# Substitutions in a minibinder against a bacterial four helix bundle protein

The binder covers a largely helical surface of its target, a bacterial four helix bundle protein, where aromatic and aliphatic side chains lie among charged ones and adjoining loops extend the site.

Target sequence: MAIRSIHDLEVYRLAYSLAMKIFKCTTRFPKDEIYSLTDQIRRSSRSVAINIREGYAKRRYENVFIRHLNDAFGSAEETRGWLSFALDCGYLDKDFCAHLDQEYDQLNAKFYRLMNNWKSIDA

Starting design, 65 residues: MTLDEKIELTKQRQIAGELTVENVLETIAELKKEVKADPNATPDDFFKLFELLDFAFNYDAENPQ

The two are predicted to dock like this:
């Protein structure tokens, strides 16, 4: 039997990968943003993955796990909000930003489907 | 069959085109009832079913029929 780990969850791998894309694309943001937009978007994007990890650690309590997935969903939506500001401020290429936003939208669709269908099975 | 064996069989039947994602959801509901009724079941047994749910949706999305 293989050792079970958080890396077996696709939503975790996607969340982590997206957080790294955010880190890389924000390295060239203006220094004036270090303690504002750059800090906020890095924090929210990392929180997507970290919430999944916290939920996984607490997985013996399935309601707690699902709450952390919902928090991850919220952090992903927050990151999309910061991407909109980064785009409108001129910090990101339009097509690049659109691809990142689409990836977060797809990630949130996965979160929603998992949360909704897990509850539906219980009903 | 053990829970692990039932989960693996379910995955293989979905891959073979024998089960739709809806069929897999029904199977998960049945297995959840079995786990709830089993005095030896652990919280990880429920999580294995959540992982099966995740697999079924990811496979269905990547392999539309």
């Amino acid at each position: 039997m293989a050792i079970r780990s958080i890396h077996d969850l696709e939503v975790y791998r996607l969340a982590y990968s997206l957080a790294m894309k955010i880190f890389k694309c924000t390295t060239r943001f203006p220094k004036d943003e270090i303690y504002s937009l750059t800090d906020q978007i890095r924090r929210s994007s990392r929180s997507v993955a970290i919430n999944i990890r916290e939920g996984y650690a607490k997985r013996r309590y399935e309601n707690v796990f699902i709450r952390h997935l919902n928090d991850a969903f919220g952090s992903a939506e927050e990151t999309r909000g910061w991407l909109s500001f980064a785009l409108d401020c001129g910090y990101l290429d339009k097509d690049f930003c659109a691809h990142l936003d689409q990836e977060y939208d797809q990630l949130n669709a996965k979160f929603y489907r998992l949360m909704n269908n897990w509850k539906s099975i219980d009903a | 069959m053990t829970l692990d064996e039932k989960i693996e069989l379910t995955k293989q039947r979905q891959i073979a085109g024998e089960l739709t994602v809806e069929n897999v959801l029904e199977t998960i509901a049945e297995l959840k009832k079995e786990v709830k009724a089993d005095p030896n079941a652990t919280p990880d047994d429920f999580f294995k079913l959540f992982e099966l749910l995740d697999f079924a949706f990811n496979y269905d999305a990547e392999n539309p029929q």

All structures and binding effects here are computed predictions, not experimental observations. Each variant is built on and compared with the working design, the best up to that point. Substituted positions always belong to the binder.

## Phe47Met and Asp54Leu

In binder helix 3, Phe47 rests against target Leu9, Tyr56, Arg59 and Phe65, while Asp54 touches target Leu114 near the like-charged Glu10. The pair makes for a far better predicted binder and is carried forward. Met47 trades target Leu9 for Ile3, and Leu54 contacts target Glu10, Lys110 and Leu114. A flexible methionine and broader packing at position 54 may both help, but their effects cannot be separated.

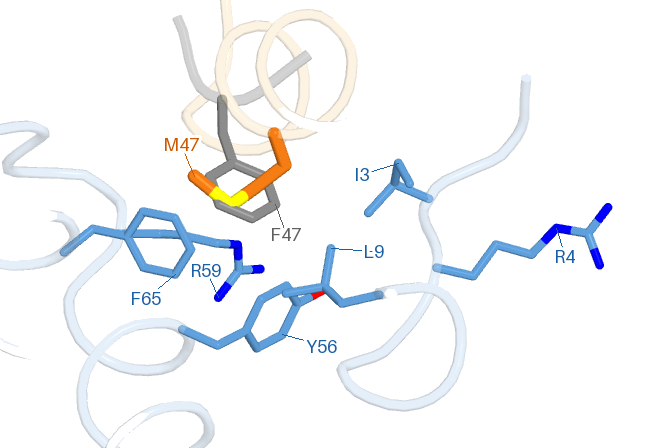
Phe47Met with target Tyr56, Arg59 and Phe65; the old side chain is gray, the new one orange and target residues blue. Here and below, any dashes link polar atoms that lie close in one sampled model; the text goes by what most predictions agree on, which may be fewer bonds.

## Phe50Trp and Phe57Gln

Also in helix 3, Phe50 sits among target Phe65, Ile66, Leu114 and Trp118, and Phe57 lies along target Arg113 and Asn117. In predicted binding, the variant is a large step backward. It cannot be placed reliably on the target; tryptophan may be too bulky, and glutamine gives up nonpolar surface.

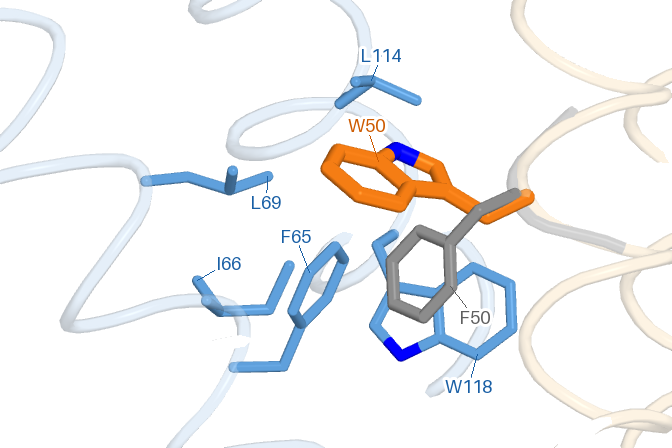
Phe50Trp, overlaid on the working design's pose, with target Phe65, Leu114 and Trp118.

## Lys48Tyr

Lys48, in helix 3, touches target Ile3. With tyrosine there, predicted affinity falls sharply. No dependable bound structure emerges, although a rigid ring may fit poorly beside the target's N-terminal loop.

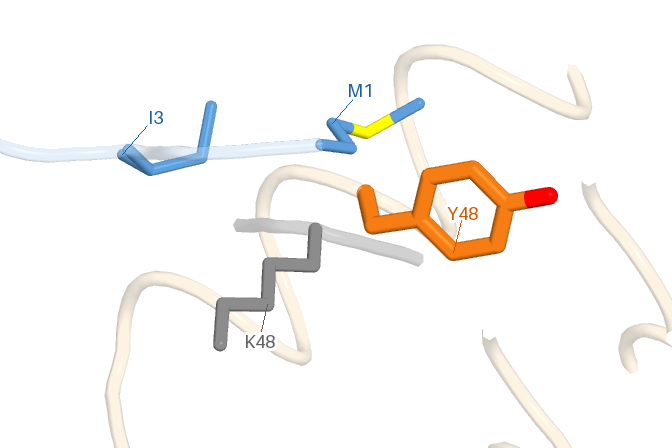
Lys48Tyr, overlaid on the working design's pose, with target Met1 and Ile3.

## Ala29Ile, Met47Trp and Lys48Tyr

Ala29, in helix 2, touches target Ile121; Met47 meets target Ile3, Tyr56, Arg59 and Phe65; and Lys48 shares Ile3. Together the substitutions make for a much worse predicted binder, with uncertain placement. Lys48Tyr is damaging alone and could account for the loss, leaving the other two unresolved.

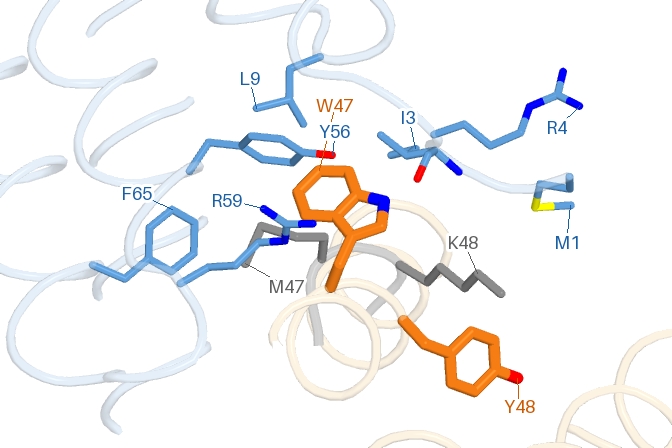
Met47Trp and Lys48Tyr with target Ile3, Tyr56, Arg59 and Phe65.

## Leu54Pro and Phe57Arg

Leu54 contacts target Glu10, Lys110 and Leu114, and Phe57 covers target Arg113 and Asn117. For modelled binding, this is a major setback. The new contacts are unknown, but proline probably disrupts helix 3, and arginine would bring positive charge toward target Arg113.

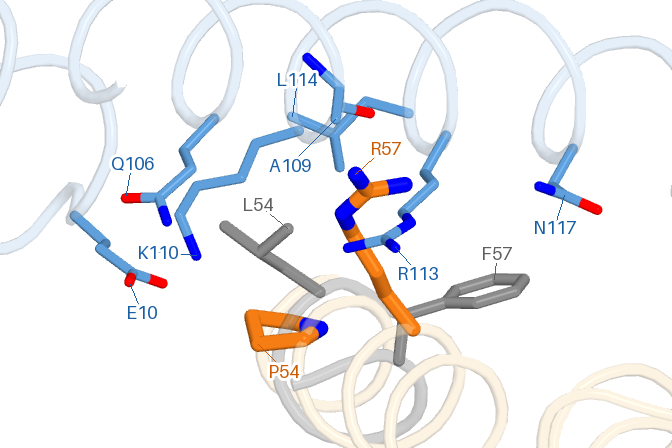
Leu54Pro and Phe57Arg, overlaid on the working design's pose, with target Glu10, Arg113 and Leu114.

## Phe50Ile and Leu52Gln

Phe50 occupies the hydrophobic patch around target Phe65 and Trp118, whereas nearby Leu52 only grazes target Met1. Computed affinity drops steeply, and no trustworthy arrangement is found. Isoleucine may fill the patch poorly, though glutamine could also weaken the binder's own packing.

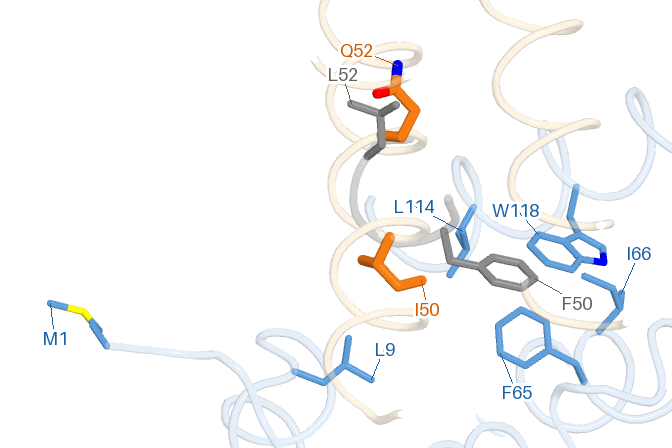
Phe50Ile and Leu52Gln with target Met1, Phe65, Leu114 and Trp118.

## Leu25Ile, Phe46Ile and Leu54Glu

Leu25, in helix 2, touches target Asn117. In helix 3, Phe46 meets target Glu62 and Trp118, and Leu54 meets target Glu10, Lys110 and Leu114. The three substitutions make for a far better predicted binder, which becomes the working design.

Ile25 contacts target Ile121, and Ile46 keeps its predecessor's partners. Glu54 lies against target Leu9, Glu10 and Leu114 and hydrogen bonds to the backbone of Glu10 and Val11. Longer than the original aspartate, it plausibly reaches backbone groups that compensate for the like charge of Glu10, although its contribution is not isolated.

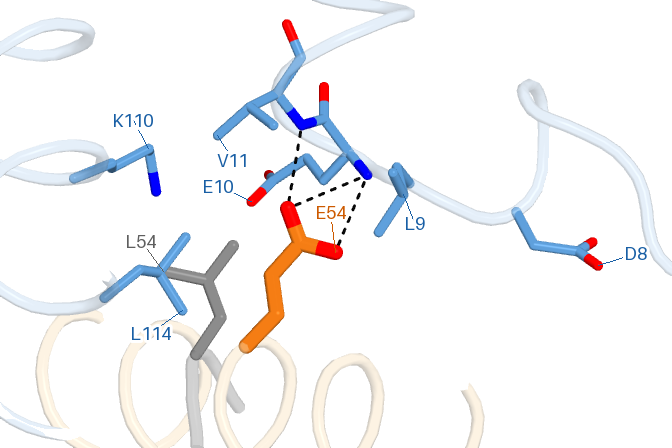
Leu54Glu with target Leu9, Glu10, Val11 and Leu114.

## Glu51Met

Glu51, in helix 3, forms a salt bridge with target Arg4 but sits near the like-charged Asp8. In predicted binding, methionine is an improvement, and it is retained. Met51 nestles against target Ile3, Asp8 and Leu9, suggesting that nonpolar packing and relief of repulsion outweigh the lost salt bridge.

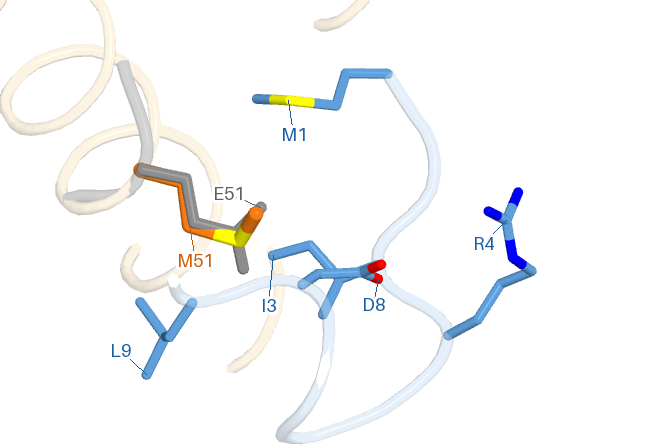
Glu51Met with target Ile3, Arg4, Asp8 and Leu9.

## Leu49Tyr and Phe50Leu

Leu49 leans on target Trp118, which its neighbor Phe50 also contacts along with target Leu9, Phe65, Leu69 and Leu114. With both replaced, expected affinity falls greatly. The bound geometry is uncertain; leucine may underfill the patch, or tyrosine may crowd Trp118.

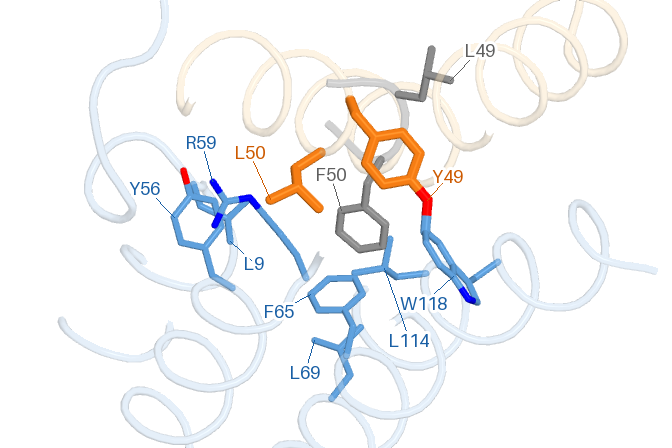
Leu49Tyr and Phe50Leu with target Leu9, Phe65, Leu114 and Trp118.

## Lys11Leu and Leu49Ile

Lys11, in helix 1, has no consistent target partner, and Leu49 touches target Trp118. The pair makes for a much poorer predicted binder. Ile49 still meets Trp118, and Leu11 reaches target Met1 while binder Asp4 loses it. These modest contact changes do not explain the loss.

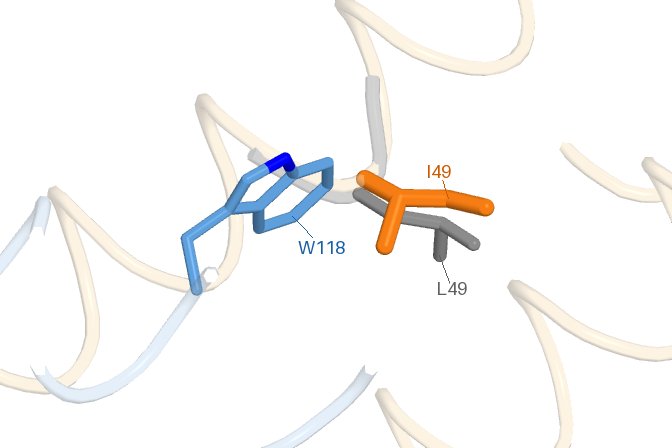
Leu49Ile with target Trp118.

## Ala29Met and Phe50Thr

Ala29 now only brushes target Ile121, while Phe50 sits in the hydrophobic patch. In modelled binding, the variant is a long step backward and has no reliable placement. Small, polar threonine probably covers the patch poorly, though Met29 may share responsibility.

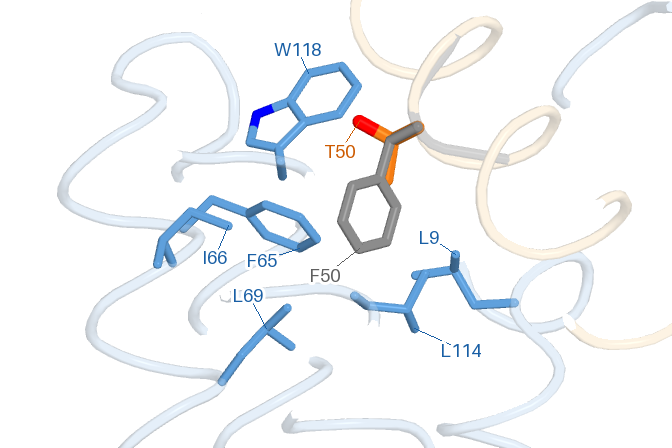
Phe50Thr, overlaid on the working design's pose, with target Phe65, Leu69, Leu114 and Trp118.

## Lys36Arg and Phe57Leu

Lys36, in helix 2, forms salt bridges with target Glu62 and Asp122, and Phe57 contacts target Arg113, Leu114 and Asn117. Predicted affinity rises, and both substitutions join the working design. Arg36 keeps only the bridge to Glu62. Leu57 retains the ring's partners and adds a backbone hydrogen bond to target Arg113, perhaps because a smaller nonpolar side chain lets the helix settle closer.

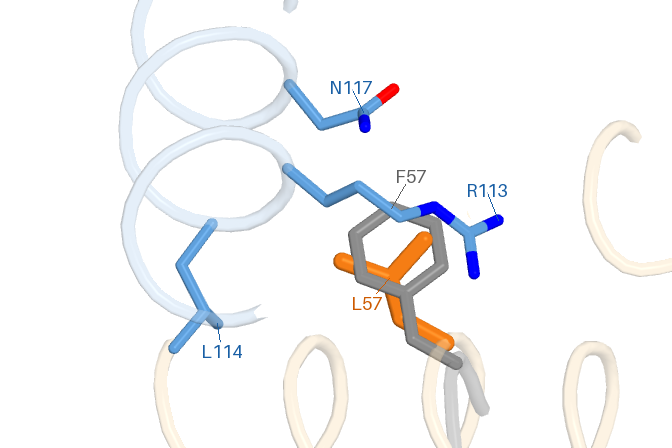
Phe57Leu with target Arg113, Leu114 and Asn117.

## Leu57Lys

Leu57 lies against target Arg113, Leu114 and Asn117. Lysine makes for a far worse predicted binder, whose position on the target is unresolved. Lost nonpolar packing and repulsion from Arg113 are likely causes, consistent with the variants carrying glutamine or arginine here.

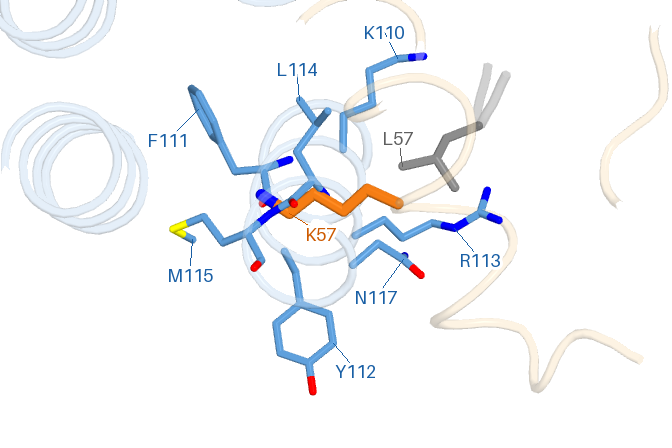
Leu57Lys, overlaid on the working design's pose, with target Lys110, Arg113, Leu114 and Asn117.

## Leu53Gln

Leu53, in helix 3, contacts target Leu114, Asn117 and Trp118. For computed binding, glutamine is a large step backward. Gln53 keeps those partners and hydrogen bonds to the Leu114 backbone, but binder Ile25 and Ile28 lose target Ile121, and binder Lys32 loses its bridge to target Asp122. The new bond apparently cannot repay burying a polar group and loosening the helix 2 contacts.

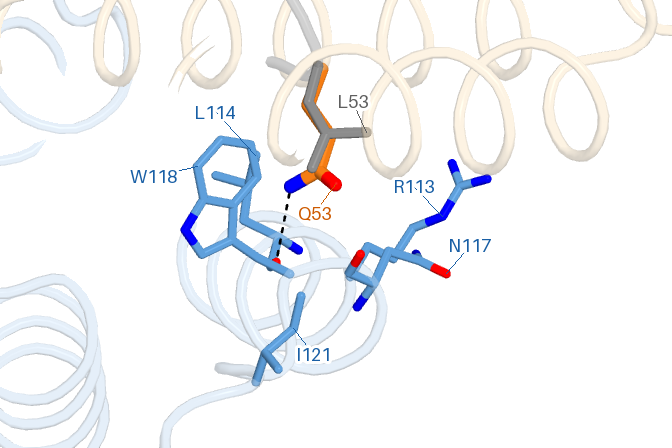
Leu53Gln with target Leu114, Asn117, Trp118 and Ile121.

## Arg36Lys and Tyr59Phe

Arg36 pairs with target Glu62, while Tyr59, in helix 3, makes no lasting target contact. Predicted affinity stays about where it was, and the working design stands. Lys36 only skims target Glu62 and Asp122, and Phe59 gains no partner, suggesting that both positions tolerate conservative changes.

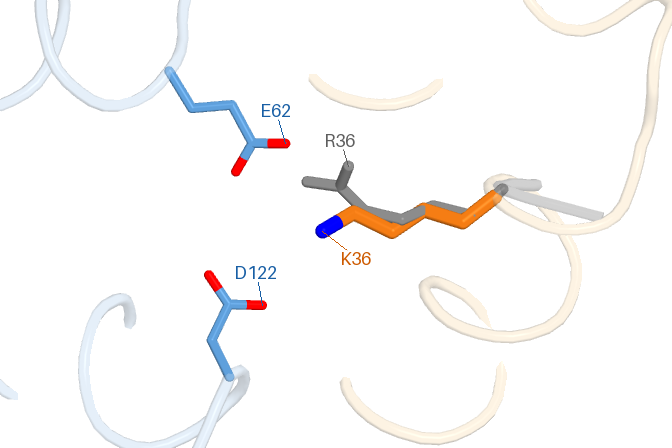
Arg36Lys with target Glu62 and Asp122.

## Arg36Lys and Ala61Glu

Arg36 bridges to target Glu62, and Ala61, late in helix 3, lightly touches target Arg113. The pair makes for an essentially unchanged predicted binder and is not adopted. Lys36 keeps the bridge, and Glu61 forms another with target Lys110, which may be too exposed to add much. Both variants restoring Lys36 are neutral, hinting that Leu57 supplies the earlier gain.

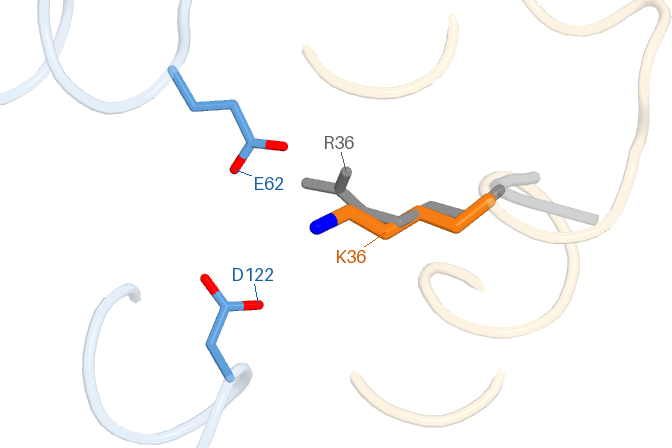
Arg36Lys beside target Glu62 and Asp122.

## The resulting design

The best design overall carries Leu25Ile, Lys36Arg, Phe46Ile, Phe47Met, Glu51Met, Asp54Glu and Phe57Leu. It is predicted to bind far better than the start, with a confidently modelled interface.

Final sequence: MTLDEKIELTKQRQIAGELTVENVIETIAELKKEVRADPNATPDDIMKLFMLLEFALNYDAENPQ

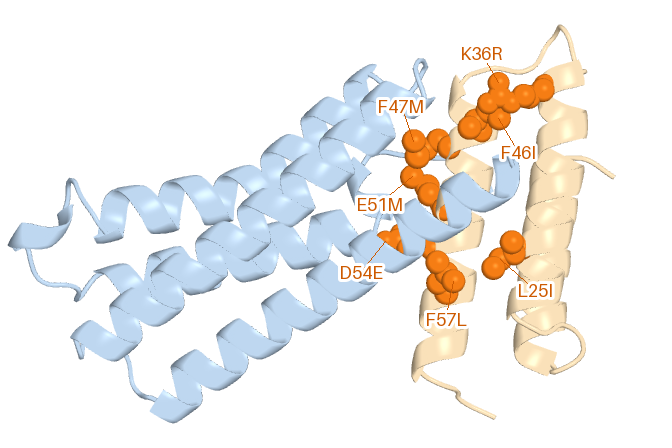
The final complex, with the target pale blue, the binder pale orange and side chains that differ from the start as orange spheres.

## What this target wants from a binder

The predictions favor a nonpolar face on helix 3. Binder Phe50 covers target Leu9, Phe65, Leu69, Leu114 and Trp118, with binder Leu49 and Leu53 also against Trp118. Around this center, the preferred designs carry Ile46, flexible methionines at 47 and 51, and leucine at 57; of these, only Met51 is introduced alone. On helix 2, Ile25 and Ile28 cover target Ile121.

Polar residues are favored where they have specific partners: binder Glu54 at the backbone of target Glu10 and Val11, and positive side chains at 32 and 36 near target Glu62. Binder Asp44, Asn58 and Asp60 add polar contacts whose value is untested.

The predictions argue against tyrosine at 48, glutamine at 53 and lysine at 57, each costly alone. Combined substitutions also caution against replacing Phe50 or Leu49, or placing proline within helix 3. An added hydrogen bond or salt bridge does not by itself ensure better predicted binding.